The binder, a nanobody, covered a surface formed by two helical stretches and the loops beside them on a DNA base-flipping protein from Enterobacterales.

The target sequence was: MDSYDSSPEPLPDTFPVRVWQIVASIPEGYVTTYGDVARLAGSPRAARQVGGVLRRLPEGSTLPWHRVVNRHGAISLTGPDLQRQRQALLSEGVQVSGSGKIDMQKYRWIY

The starting binder sequence was: QVQLVESGGGLVQPGGSLRLSCAASGFTISDYYMTWVRQAPGKGPEWIAVIGTSGVTVYTDSTKGRFTISRDNAKNTLYLQMTSLKPEDTALYYCAKLEYEGLYIWIDYRGPGTQVTVSS

Residues were numbered sequentially along each chain, not by an antibody scheme. All structures and binding outcomes were predicted from computed models, not measured.

On the target, one helix presented Pro16, Val17, Trp20 and Gln21, just after a loop bearing Asp13 and Thr14, while the other offered Gln49, Gly52, Val53 and Arg56. The binder met this surface with its three variable loops, CDR1 to CDR3, and with part of its framework. Each mutant was made from the running best, initially the starting design, and compared with it. All swaps were in the binder.

The first mutant combined Ser54Thr, Tyr100Leu, Tyr104Asn and Ile105Leu. Ser54 and Tyr104 had formed hydrogen bonds with target Asp13 and Arg56, respectively, while Tyr100 lay against target Thr14 and Ile105 against target Pro16 and Trp20. With these swaps, the binder was predicted to grip the target far worse. No reliable bound structure emerged, so the loss could not be traced to any one change.

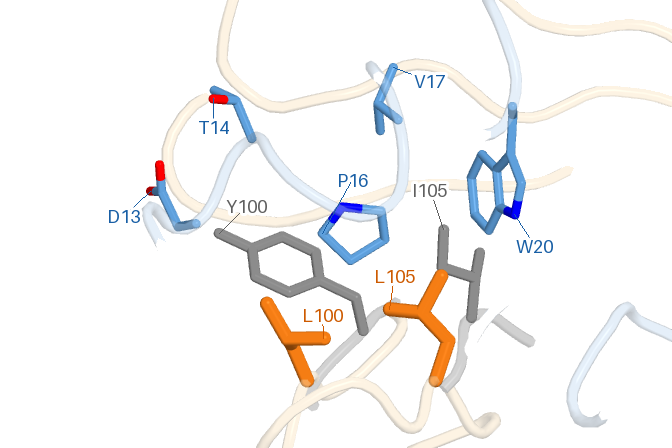
Ile105Leu and Tyr100Leu are shown near target Thr14, Pro16 and Trp20, with old side chains in gray, new ones in orange and target residues in blue. These views use one predicted model apiece and draw its polar contacts as dashes; some don't hold up in repeat predictions, and the text doesn't count them.

Tyr59Arg was next paired with Leu103Gly. Tyr59 had only grazed target Ala24, whereas Leu103 in CDR3 had nestled against target Phe15, Gln49, Gly52 and Val53. Carrying both swaps, the binder was expected to bind far worse than the running best. Its position on the target became uncertain. Glycine has no side chain to fill the space left by leucine, a plausible cause, although the arginine may also have contributed.

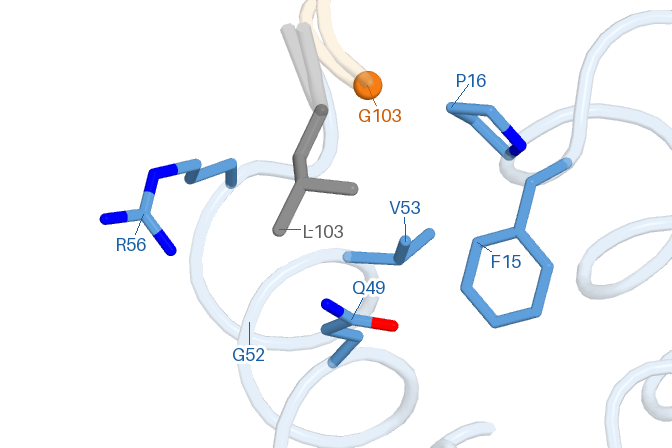
Leu103Gly is laid onto the earlier pose beside target Phe15, Gln49, Gly52 and Val53.

The third mutant contained Ser54Gly, Tyr59Phe, Tyr100Arg and Tyr104Phe, at positions that had met target Asp13, Ala24 (marginally), Thr14 and Arg56, in that order. This variant showed greatly reduced predicted binding and could not be placed with confidence. Every swap removed a hydroxyl group, but lost hydrogen bonds could not be separated from the effects of a flexible glycine or a new charge.

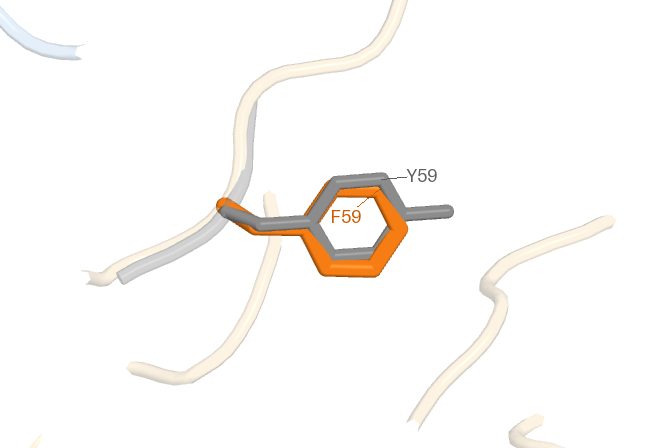
Tyr59Phe is laid onto the earlier pose, with no target residue near enough to be drawn.

Val58Tyr and Ile105Leu altered two neighbours of target Trp20. Val58 in CDR2 had also touched target Gln21, and Ile105 in CDR3 target Pro16. With this pair, the modelled grip was far weaker, and no dependable pose was found. Valine and isoleucine both branch close to the backbone, and a large ring or a relocated branch may have fitted poorly around the tryptophan.

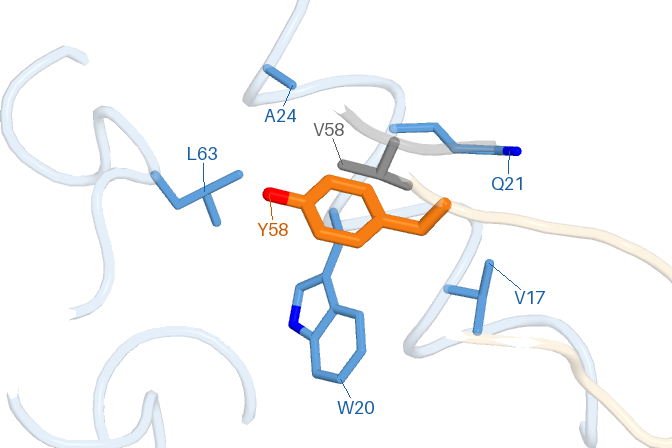
Val58Tyr is shown with target Val17, Trp20, Gln21 and Ala24.

The fifth mutant brought together Thr53Arg, Val56Asn, Val58Ile and Tyr104Ser. Thr53 had skimmed the target loop from Pro10 to Asp13, both valines had met target Gln21, Val58 had also met Trp20, and Tyr104 had bonded to target Arg56. Carrying these swaps, the binder was computed to bind far worse than the running best. Without a trustworthy structure, the contacts offered no explanation.

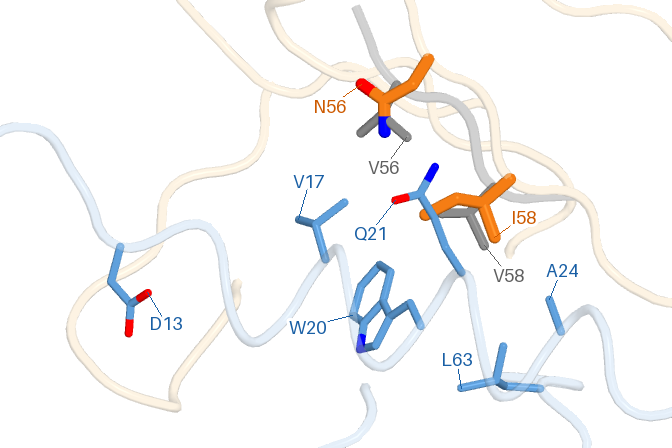
Val58Ile and Val56Asn are shown near target Asp13, Val17, Trp20 and Gln21.

Val50Leu changed a single CDR2 residue that rested on target Trp20. The variant showed improved predicted binding. Leu50 touched the same tryptophan, so the gain probably came from a closer fit, with the longer nonpolar side chain covering the indole ring more fully. This mutant became the running best, and Leu50 was carried forward.

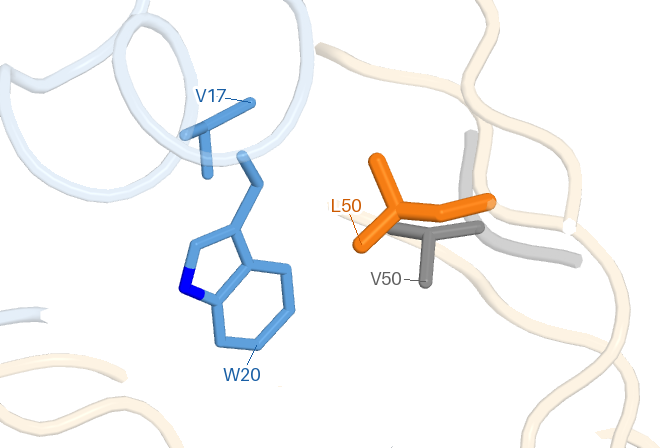
Val50Leu is shown beside target Val17 and Trp20.

Tyr100Gln replaced the CDR3 ring that lay against target Thr14. With this swap, the binder was predicted to grip about as well as before. Gln100 kept the contact and added a hydrogen bond to Thr14, while binder Leu103 lost touch with target Phe15. An aromatic ring thus seemed unnecessary here, but the new bond brought no net gain, and the swap was not kept.

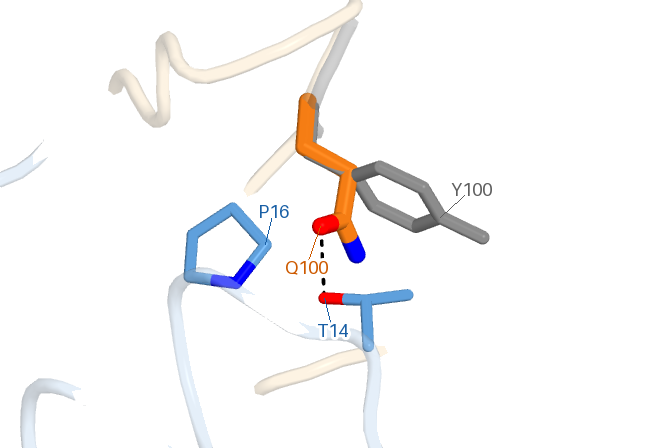
Tyr100Gln is shown beside target Thr14 and Pro16.

The eighth mutant combined Val58Asn, Tyr59Lys, Tyr100Phe and Gly102Asp. In the running best, Val58 lay against target Gln21 and Tyr100 against target Thr14, while Tyr59 and Gly102 merely brushed target Ala24 and Pro16. Carrying all four, the binder was expected to bind far worse. No convincing complex resulted, leaving open whether the asparagine, the new charges or the lost hydroxyl mattered most.

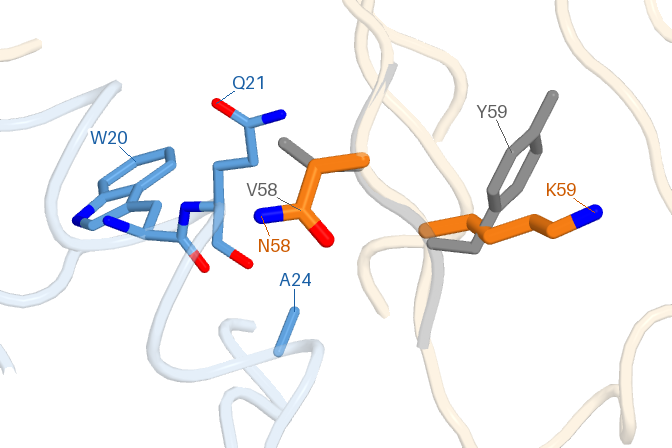
Val58Asn and Tyr59Lys are laid onto the earlier pose near target Trp20, Gln21 and Ala24.

Tyr33Asp changed a CDR1 residue that had pressed against target Asp13, Thr14 and Val17 and hydrogen-bonded to the Thr14 backbone. This variant showed sharply reduced computed binding, with no reliable pose. Here a single swap was responsible. Aspartate was probably too short to replace the contacts of the ring, and it would have brought a negative charge close to target Asp13.

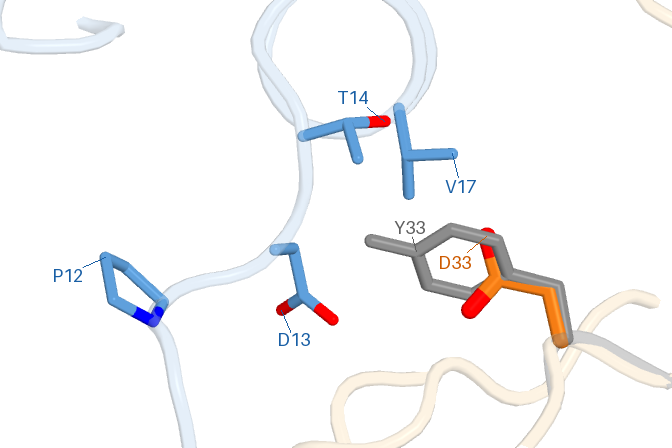
Tyr33Asp is laid onto the earlier pose among target Pro12, Asp13, Thr14 and Val17.

Ile105Val shortened by one carbon the side chain that spanned target Pro16 and Trp20. With this swap, the binder was predicted to grip the target worse. Val105 still reached Trp20 but no longer Pro16, and binder Tyr104 lost its hydrogen bond to target Arg56. The extra carbon apparently filled useful space and may have helped to position the neighbouring residue.

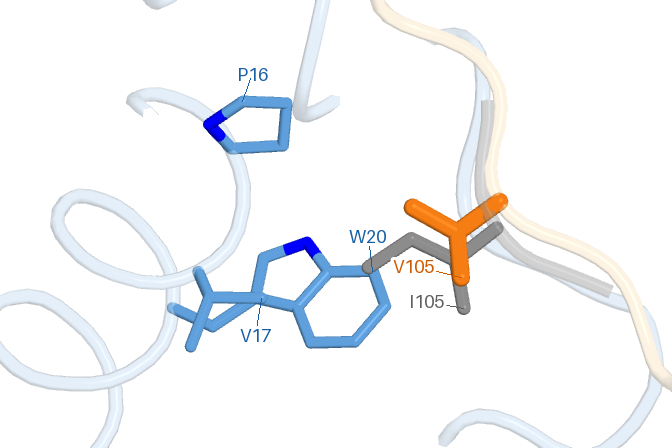
Ile105Val is shown with target Pro16, Val17 and Trp20.

Val58Asn was then made alone, replacing the valine that lay against target Gln21. Carrying it, the binder was computed to bind far worse than the running best, and its placement was unresolved. The swap was therefore sufficient for a loss like that of the eighth mutant. An amide is costly to bury without hydrogen-bond partners, which may explain its poor fit at this site.

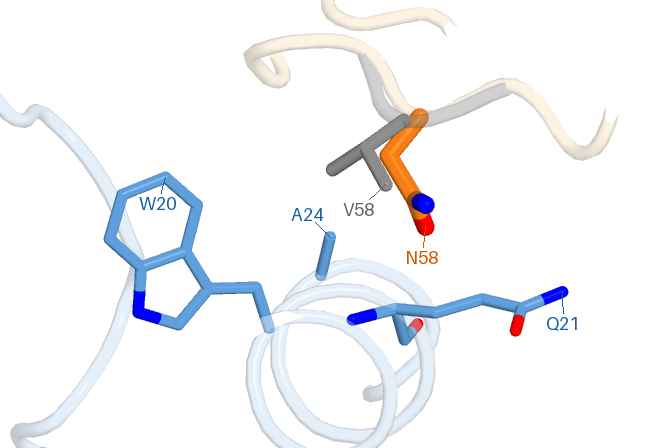
Val58Asn is laid onto the earlier pose beside target Trp20, Gln21 and Ala24.

The twelfth mutant combined Ile29Phe, Val56Thr, Tyr100Glu and Tyr104Phe. Ile29 had made no lasting contact, Val56 had touched target Gln21, Tyr100 had touched target Thr14, and Tyr104 had both leaned on and bonded to target Arg56. The variant showed improved predicted binding and became the running best, with all four swaps retained.

Thr56 hydrogen-bonded to target Asp13 through both side chain and backbone and also reached target Val17. Glu100 bonded to target Thr14 and touched Pro16, Phe104 still leaned on target Arg56, and Phe29 made no lasting contact. Elsewhere, binder Leu50 gained target Val17 and the backbone of binder Thr57 bonded to target Gln21. Binder Ser54 traded its bond to target Asp13 for contact with Pro12, and binder Leu103 lost target Phe15. A closer fit around the start of the first helix may have explained the gain, but no single swap could be credited.

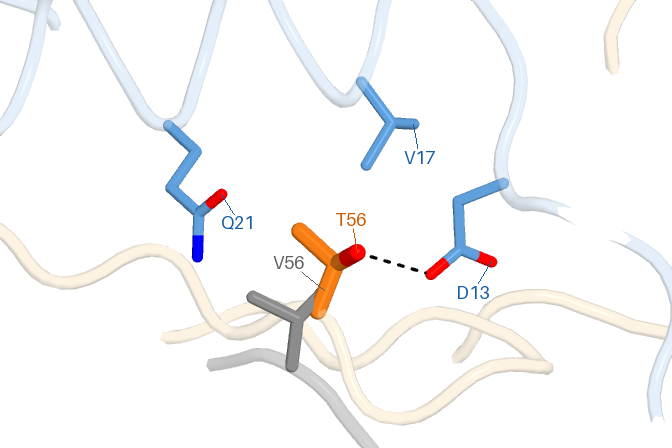
Val56Thr is shown with target Asp13, Val17 and Gln21.

Val58Ile and Tyr59Arg came next. Val58 now rested on target Trp20 and Gln21, and Tyr59 still only grazed target Ala24. With both swaps, the modelled grip was far weaker. The binder shifted, leaving Ile58 on Trp20 alone and Arg59 without a stable partner. Binder Tyr33 and Thr53 lost hydrogen bonds to target Thr14 and Asp13, and binder Leu50 parted from target Val17. Either the added bulk or the new charge could have displaced the binder.

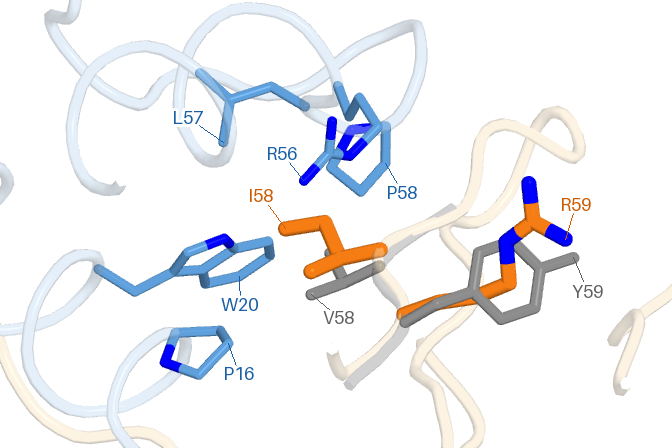
Val58Ile and Tyr59Arg are shown with the old binder laid onto the new pose, near target Pro16, Trp20, Arg56 and Pro58.

The fourteenth mutant joined the reversion Leu50Val to Leu103Gly. Leu50 had covered target Val17 and Trp20, and Leu103 target Gly52 and Val53. Carrying this pair, the binder was expected to bind far worse than the running best. No pose could be trusted, but removing nonpolar bulk opposite both helices at once was a likely cause.

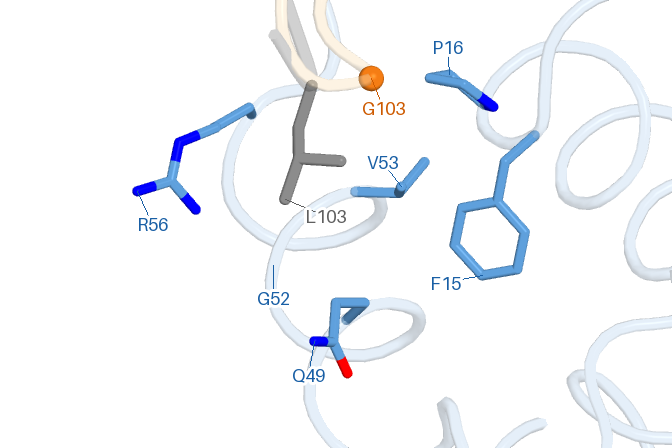
Leu103Gly is superimposed on the earlier pose near target Gln49, Gly52 and Val53.

Another mutant combined Leu50Val and Leu103Gly with Tyr59Arg and Gly102Glu. The leucines had rested on the two target helices, while Tyr59 and Gly102 had scarcely reached target Ala24 and Pro16. This variant showed greatly reduced predicted binding and had no well-defined pose. The added charges evidently did not compensate for the missing leucines.

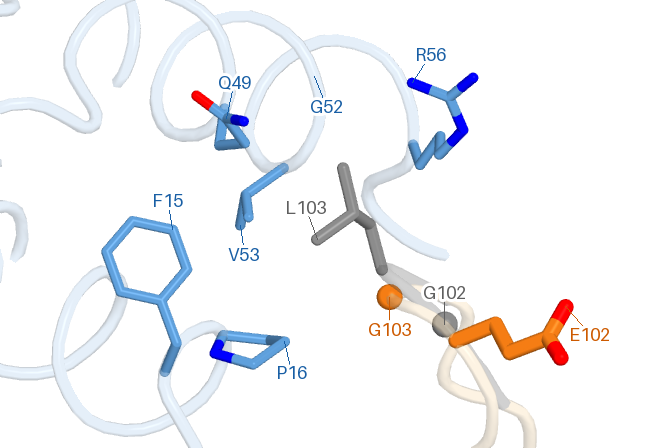
Leu103Gly and Gly102Glu are laid onto the earlier pose near target Pro16, Gly52, Val53 and Arg56.

Thr56Val and Thr57Ile changed adjacent CDR2 residues. Thr56 had bonded to target Asp13 and touched Val17 and Gln21, while the backbone of Thr57 had bonded to that same glutamine. With these swaps, the binder was predicted to grip the target better, and both were kept.

Val56 gave up the side-chain bond but retained the backbone bond and the packing, and it also reached target Arg18. Ile57 only brushed target Gln21. Nearby, binder Ser54 left target Pro12 and regained its bond to Asp13, the backbone of binder Gly55 bonded to that aspartate too, and binder Asp31 met target Leu11. The benefit may have come from CDR2 settling around Asp13, although the two swaps were not separated.

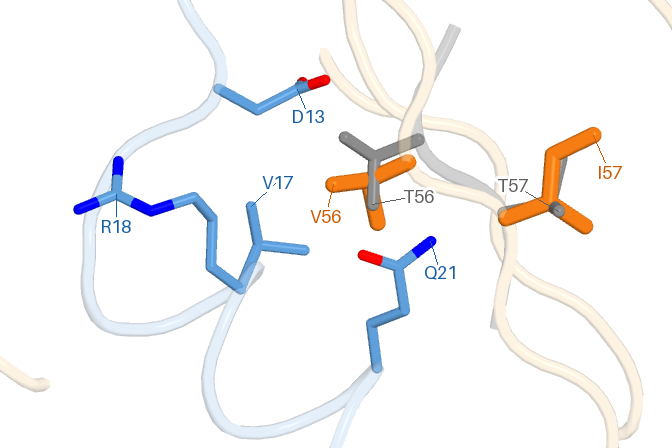
Thr56Val and Thr57Ile are shown with target Asp13, Val17, Arg18 and Gln21.

This mutant was the best overall and was predicted to bind far better than the starting design. It carried Ile29Phe, Val50Leu, Thr57Ile, Tyr100Glu and Tyr104Phe, with position 56 restored to valine, and its interface was modelled with confidence.

Its sequence was: QVQLVESGGGLVQPGGSLRLSCAASGFTFSDYYMTWVRQAPGKGPEWIALIGTSGVIVYTDSTKGRFTISRDNAKNTLYLQMTSLKPEDTALYYCAKLEEEGLFIWIDYRGPGTQVTVSS

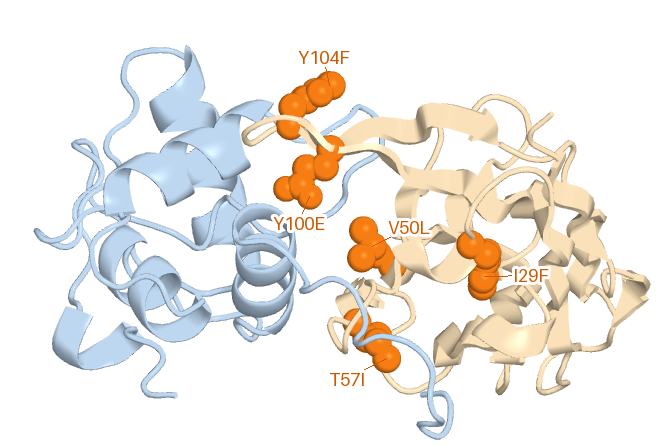
The whole complex is shown with the target in pale blue, the binder in pale orange and the side chains that differ from the start as orange spheres.

The predictions favored a binder that surrounded target Trp20 and Val17 with closely fitted nonpolar side chains: leucine over valine at 50, isoleucine over valine at 105, and a compact valine at 58. They also favored Tyr33 and a CDR2 loop whose residues 53 to 56 offered hydrogen bonds to target Asp13. Leu103 covered the second helix, and every mutant with glycine there fared far worse, although that swap was never made alone. In the framework, Trp47 lay on target Trp20 and Asp61 formed a salt bridge with target Arg67, but neither was varied.

There was more latitude at binder position 100, which accepted glutamine or glutamate bonded to target Thr14, and at 104, where an aromatic ring could rest on target Arg56 without a hydroxyl. The predictions argued against aspartate at 33, a polar residue at 58, and smaller side chains at 50, 103 or 105. On the weaker evidence of combined swaps, they also disfavored extra bulk at 58 and new charges at 59 or 102.